How does a binder grip a helical surface where acidic and basic side chains lie among small and oily ones? Covering a charge costs it the company of water, so the binder has to offer something in return. Here the target is a PadR family transcriptional regulator from Actinomycetes, and the binder is a nanobody.

Target sequence: MDSDRRAQWLRGVLAPCVLALLARRESYGYELARELAAAGLGEIPGGTLYPLLLRLERDHLVESVWREGTTGPARKYYRATTAGRRALRELTADWEVFSRGVASILGKGQA

Starting nanobody: EVQLVESGGGVVQPGGSLRLSCVASRIDVGFRFIAWYRQTPGNQRDWLATIGTRGSKDYADSVKGRFTVSRDNAKNTVYLQMNSLRPEDTALYYCRDVFGDYWGQGTLVTVSS

This is the structural model for those sequences.
């Protein structure tokens, strides 16, 4: 898939994806980028991912903590809040309905 | 353009109640996460409450039990019912479309005797 098309398609769903990863376990920016790429969503630039994390934190959907490194500097880890987990449940349900609608329409074009 | 317009602010005595309204245009509040924040001079905006697309409600500890968020889809409006108001609740109150990243202009609430 072309990287521009992938970015366009991700614009509406990247926040739920990041929130879902953080609901499974706490994580930090570099690790999140690696997990998104491993899922086939492509390389997410830091200039996209870090502003999103700050927005999710401002909106109380995630929270952060600094963890000291044994040999390096502290890292900023994120995790989903209770509000974030509730939001994720609702966003996932909405996505399931929306994605089925898209798939249905695209399937009709295969005639 | 999306607009969120808050109203219902005013002056009220301690222990009193107010209901704030957030009327939306160009979006349907029934399909949005809408949050309330407040701000005092010199401070960042503090999150208060969020109502989700399926009616889930979350509150900051500082207002839990006193404030209630609700929605009227027919009027495209989100409400913040504020009870047992205290002087420390004096602030400029904003509504926000969380994932759309839009803010209202704010409505002032003053709690004083």
């Amino acid at each position: 898939m072309d990287s521009d098309r992938r970015a366009q398609w991700l614009r509406g769903v990247l926040a739920p994806c990041v929130l879902a990863l953080l609901a499974r376990r706490e994580s930090y920016g570099y690790e999140l980028a690696r997990e998104l790429a491993a899922a086939g969503l492509g390389e997410i630039p830091g200039g996209t991912l870090y502003p999103l994390l700050l927005r999710l934190e401002r909106d109380h959907l995630v929270e952060s903590v600094w963890r000291e490194g044994t040999t390096g500097p502290a890292r900023k880890y994120y995790r989903a809040t209770t509000a974030g987990r509730r939001a994720l449940r609702e966003l996932t349900a909405d996505w399931e309905v929306f994605s089925r609608g898209v798939a249905s329409i695209l399937g009709k074009g295969q005639a | 353009e999306v607009q969120l317009v808050e109203s219902g602010g005013g002056v009220v005595q301690p222990g009193g109640s107010l209901r704030l309204s957030c009327v939306a245009s160009r979006i349907d509040v029934g399909f949005r996460f809408i949050a309330w924040y407040r701000q005092t001079p010199g401070n960042q905006r503090d999150w208060l409450a969020t109502i989700g697309t399926r009616g889930s409600k979350d509150y900051a500890d500082s207002v839990k039990g006193r404030f209630t968020v609700s929605r009227d889809n027919a009027k495209n409006t989100v409400y913040l019912q504020m009870n047992s108001l205290r002087p420390e609740d004096t602030a400029l109150y904003y509504c926000r479309d969380v994932f759309g990243d839009y803010w209202g202009q704010g409505t002032l609430v003053t709690v004083s005797s």

Every structure and outcome below is computed, and none has been measured. Residues are numbered sequentially along each chain, without an antibody numbering scheme. All mutations are in the nanobody, and each is made on the working design, the best so far, beginning with the starting sequence.

What does R96Y do in CDR3? It is strongly disfavored by the calculation. The binder's Arg96 forms a salt bridge with target Asp59 while lying near the like charge of target Arg58. With tyrosine, this design has no reliable binding pose, so the contacts cannot explain the result.

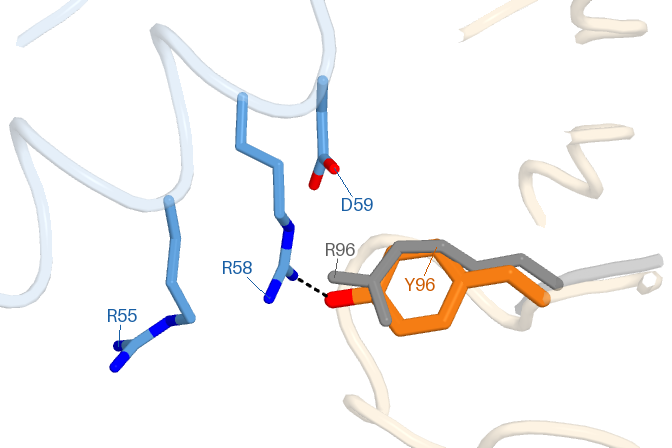
R96Y near target Arg55, Arg58 and Asp59, with the old side chain gray, the new one orange and the target's residues blue, as in every close-up. Throughout, dashed lines are the polar contacts of just the one model drawn; some don't hold up in repeat predictions, and the text doesn't count them.

How does R54S fare in CDR2? The calculation disfavors it. The binder's Arg54 lies against target Glu90 and Ala93, hydrogen-bonds to Glu90 through its backbone and makes a salt bridge with Asp94. Serine touches and hydrogen-bonds to Glu90 alone, and neighboring Thr53 loses its bond to Asp94. Arginine's reach along this helix probably matters.

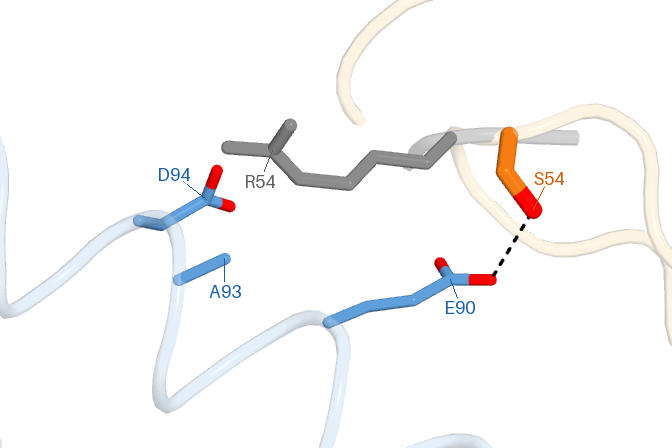
R54S beside target Glu90, Ala93 and Asp94.

What follows from F33G+G52D? The pair is heavily disfavored, and its placement is uncertain. In the working design, Phe33 of CDR1 covers target Ala87, Glu90 and Leu91, while Gly52 of CDR2 just grazes Glu90. Removing the ring could leave a hollow, and aspartate could repel Glu90, but the two effects cannot be separated.

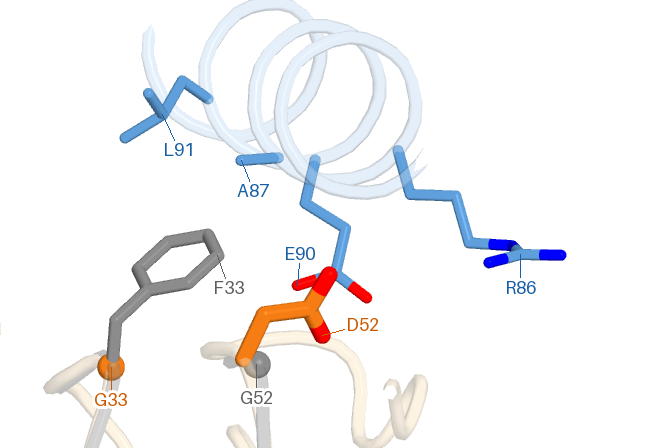
F33G+G52D laid onto the earlier design's pose, near target Arg86, Ala87, Glu90 and Leu91.

What about R54T+F99Y? The calculation goes sharply against it and finds no dependable pose. Besides replacing Arg54, it adds a hydroxyl to Phe99 of CDR3, which rests on target Ala15, Leu61 and Leu91. That oily patch may suit a polar group poorly, although the loss of arginine could account for the result by itself.

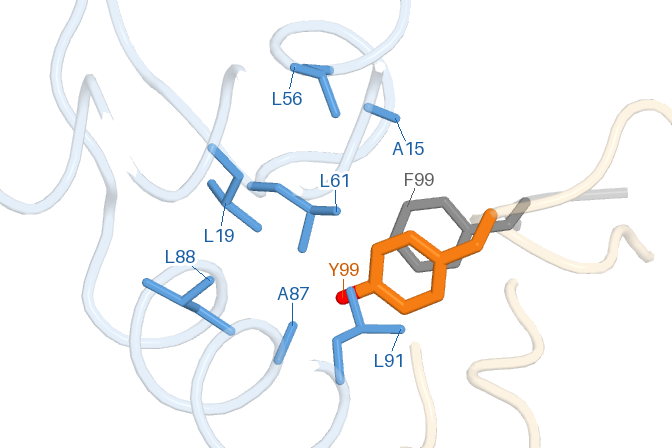
F99Y among target residues including Ala15, Leu61 and Leu91.

Does R96K make a difference? The calculation rates it about level, and the working design stays. Lysine reproduces both the salt bridge to target Asp59 and the awkward closeness to Arg58, which fits a swap between positive side chains. Two hydrogen bonds disappear at little apparent cost: binder Tyr37 to the backbone of target Arg58, and Thr53 to Asp94.

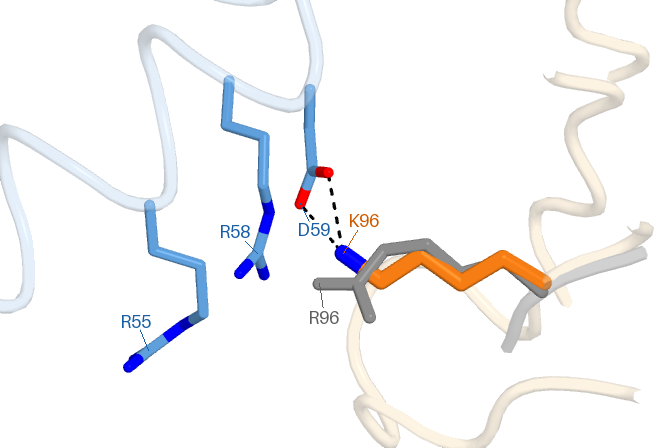
R96K near target Arg55, Arg58 and Asp59.

Where does T53I+R54T lead? It is strongly disfavored, with no trustworthy pose. The binder's Thr53 hydrogen-bonds to target Glu90 and Asp94, and isoleucine has no hydroxyl to offer them. Since Arg54 goes too, both side chains that engage Asp94 are removed, and neither mutation can be singled out.

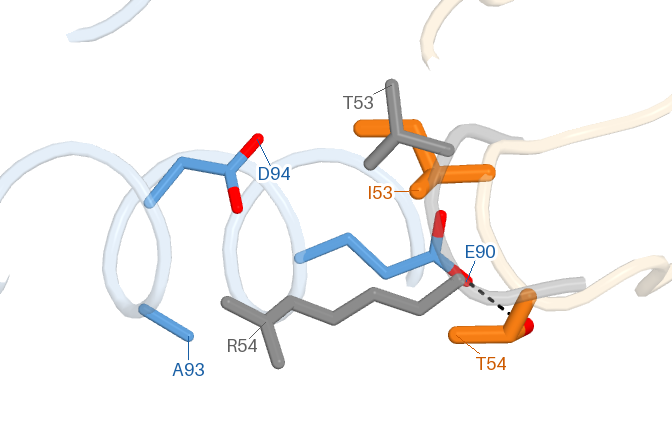
T53I+R54T beside target Glu90, Ala93 and Asp94.

How is D58S+R96H judged? It is favored by the calculation and becomes the working design. In CDR2, Ser58 keeps aspartate's contact with target Ala83 and replaces the salt bridge to Arg86 with a hydrogen bond. His96 hydrogen-bonds to both target Arg58 and Asp59, and being largely neutral, it may relieve repulsion from the former.

Elsewhere, the binder's Trp103 settles against target Arg58 and the Gly55 backbone bonds to Glu90, while Phe33 loses touch with Glu90. The gain belongs to the pair, and it comes despite giving up two salt bridges.

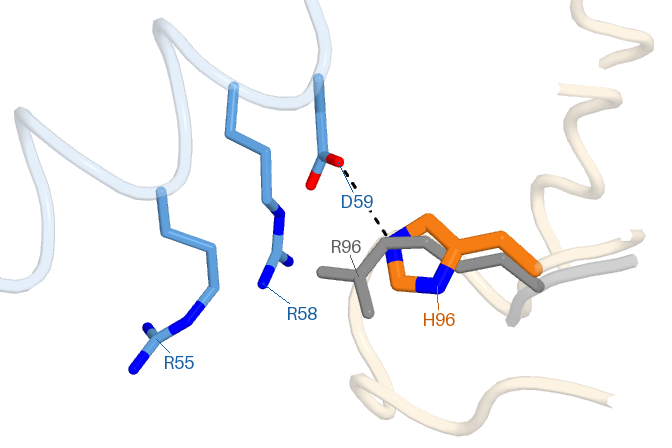
R96H near target Arg55, Arg58 and Asp59.

What happens with G52L? This design is disfavored. Where glycine hardly meets the target, leucine presses on Arg86, Ala87 and Glu90. The binder's Thr53 gains a hydrogen bond to Glu90 but loses the one to Asp94, Arg54 leaves Ala93, and Gly55 loses its backbone bond to Glu90. The added bulk seems to unsettle the rest of CDR2.

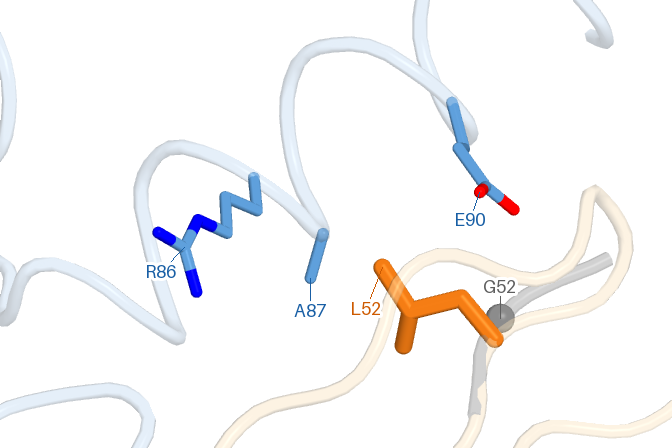
G52L beside target Arg86, Ala87 and Glu90.

And R54K+S58R? The calculation disfavors the combination by a wide margin and cannot place it with confidence. Lysine keeps the charge that faces target Asp94 but changes the group carrying it. The new arginine replaces a serine bonded to target Arg86, so it may bring like charges together. Either mutation could be responsible.

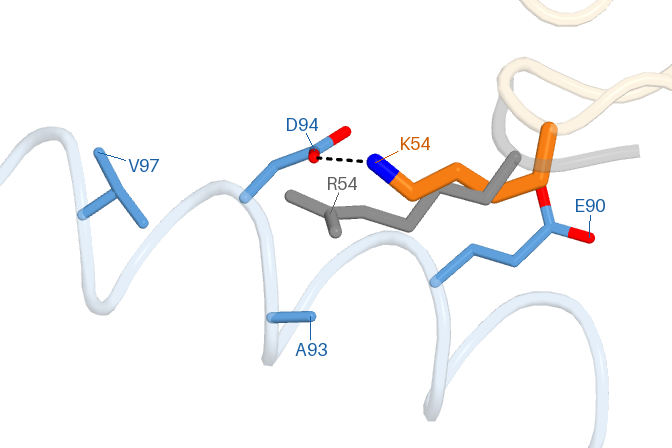
R54K near target Glu90, Ala93, Asp94 and Val97.

What comes of T53V+D101S? It is heavily disfavored, again without a reliable pose. Valine resembles threonine in shape but lacks the hydroxyl that bonds to target Asp94. In CDR3, serine removes the salt bridge between the binder's Asp101 and target Arg58. This design cannot tell us how much each loss costs.

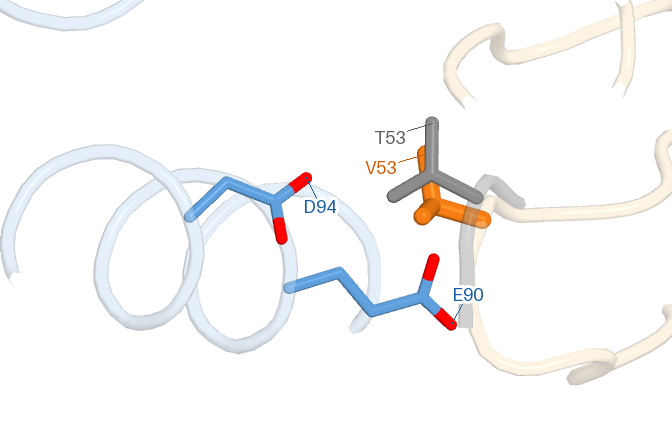
T53V beside target Glu90 and Asp94.

How does the calculation treat F33E+R54A? It strongly disfavors the pair and leaves the pose unresolved. Glutamate puts a charge where the binder's Phe33 covers nonpolar target Ala87 and Leu91, and alanine cannot stretch to Asp94 as Arg54 does. Both are plausible penalties on an acidic helix, though neither is isolated here.

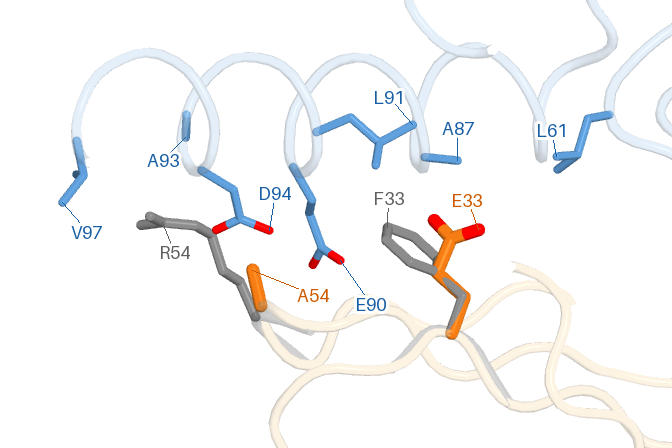
F33E+R54A laid onto the earlier design's pose, near target residues including Ala87, Glu90, Leu91 and Asp94.

What is the effect of G55N in CDR2? It is essentially neutral in the calculation and is not carried forward. Asparagine makes the same backbone hydrogen bond to target Glu90 as glycine, and its side chain adds no contact. This position appears to work through its main chain.

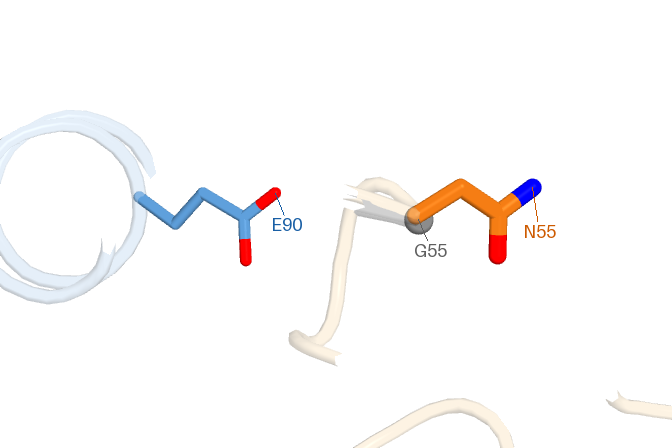
G55N beside target Glu90.

What does G52R bring? The design is sharply disfavored, and no convincing pose emerges. Glycine only brushes target Glu90, and arginine might in principle pair with that acid. Taken with the leucine result, however, this suggests that the position has little room for a large side chain.

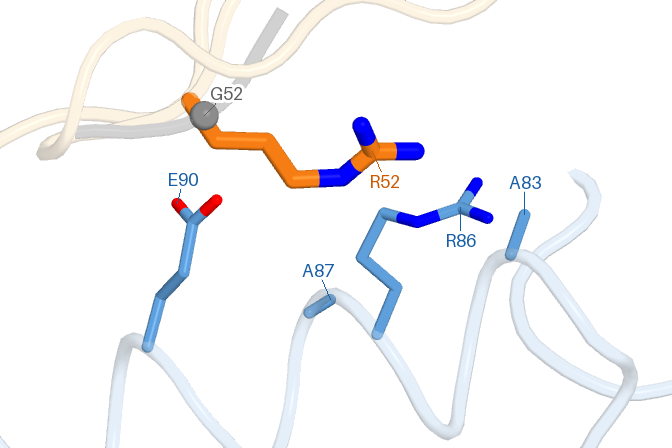
G52R near target Ala83, Arg86, Ala87 and Glu90.

How does R54K fare alone? The calculation strongly disfavors it. Lysine retains the salt bridge to target Asp94 and the contacts with Glu90, but no longer lies on Ala93. The binder's Gly55 and Ser56 lose backbone bonds to Glu90, and Ser58 leaves Ala83, although Phe33 and Thr53 each gain a contact with Glu90. Charge alone seems insufficient, and arginine's broad, flat tip may help seat the whole loop.

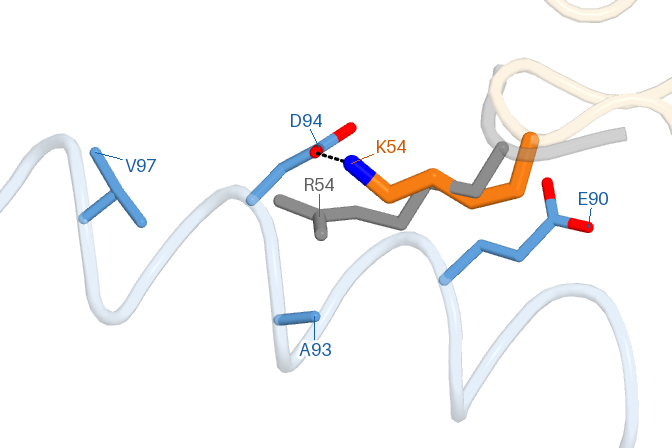
R54K near target Glu90, Ala93, Asp94 and Val97.

What does S56F do in CDR2? The calculation favors it, making this the working design. Serine hydrogen-bonds to target Glu90 through both side chain and backbone. Phenylalanine keeps the backbone bond and spreads across Ala83, Arg86, Ala87 and Glu90, where the small alanines probably leave space for a ring.

The binder's Ser58 loses its contacts with Ala83 and Arg86, while framework Tyr37 now rests on target Arg58 and bonds to its side chain instead of its backbone. The broader packing appears to outweigh the lost bonds.

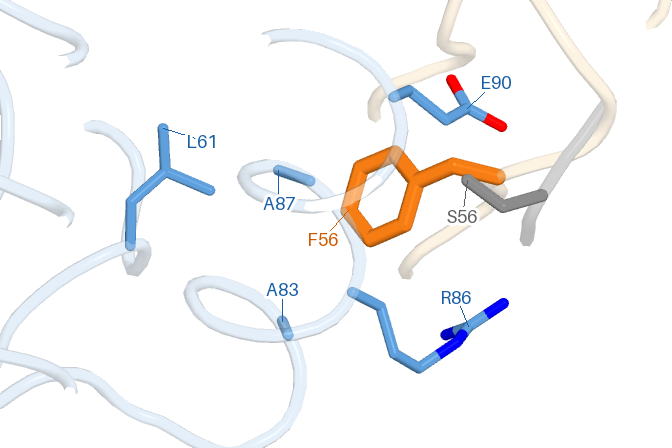
S56F near target Leu61, Ala83, Arg86, Ala87 and Glu90.

What about H96Y+D101Y? The pair is favored and takes over as the working design. In the preceding model, the binder's His96 hydrogen-bonds only to target Arg58, and Asp101 has just a glancing contact with Arg55 and Arg58. Tyr96 keeps the hydrogen bond and also lies against Arg58, while Tyr101 rests on Arg55.

Aromatic rings often pair well with arginine, which may explain the gain, though neither mutation can claim it alone. Tyr96 was strongly disfavored in the starting nanobody, so its value apparently depends on the other changes.

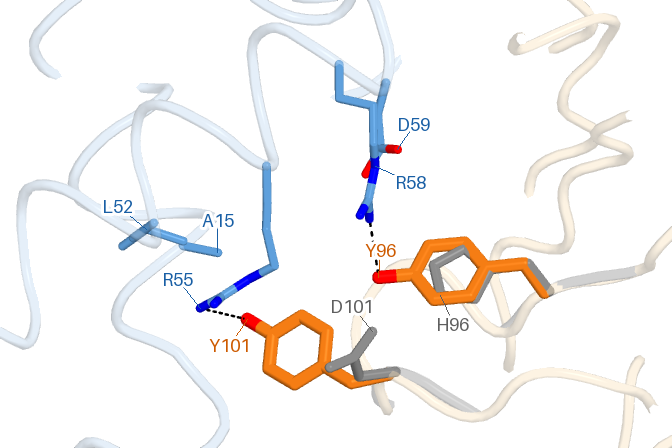
H96Y+D101Y near target Ala15, Leu52, Arg55, Arg58 and Asp59.

This last design is the best overall. It differs from the start by S56F+D58S+R96Y+D101Y, is greatly favored over it by the calculation, and has a confidently predicted interface.

Final nanobody: EVQLVESGGGVVQPGGSLRLSCVASRIDVGFRFIAWYRQTPGNQRDWLATIGTRGFKSYADSVKGRFTVSRDNAKNTVYLQMNSLRPEDTALYYCYDVFGYYWGQGTLVTVSS

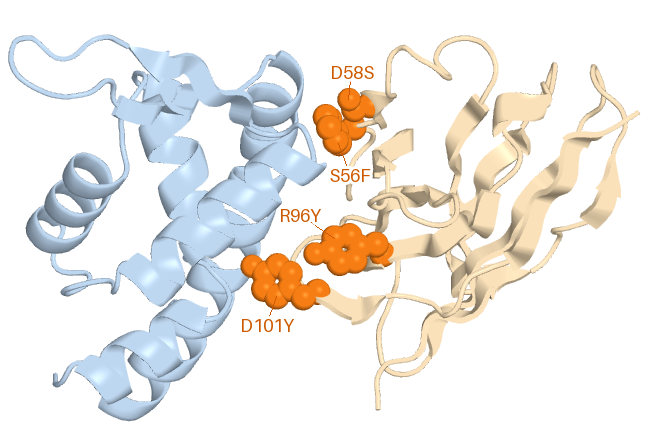
The whole final complex, with the target pale blue, the binder pale orange and the side chains that differ from the start as orange spheres.

So what does this target want from a binder? At its acidic Glu90 and Asp94, the predictions favor a CDR2 loop that offers backbone hydrogen bonds, with arginine at binder position 54 and glycine at 52. The hydroxyl of Thr53 looks worth keeping, although it was only changed in pairs. Position 55 tolerates asparagine, and serine serves at 58 without contacting the target in the final model.

Elsewhere the predictions favor aromatic rings: binder Phe56 over target Ala83 and Ala87, and Tyr96 with Tyr101 against target Arg58 and Arg55. The binder's Phe33 and Phe99 cover the nonpolar patch around target Leu91, though neither was changed alone. From the framework, Tyr37 bonds to target Arg58 and Asp59, and Trp47 rests on His60.

The predictions argue against bulk at binder position 52 and against replacing Arg54, even with lysine. More tentatively, they discourage stripping the ring from position 33 or adding polarity at 33 or 99.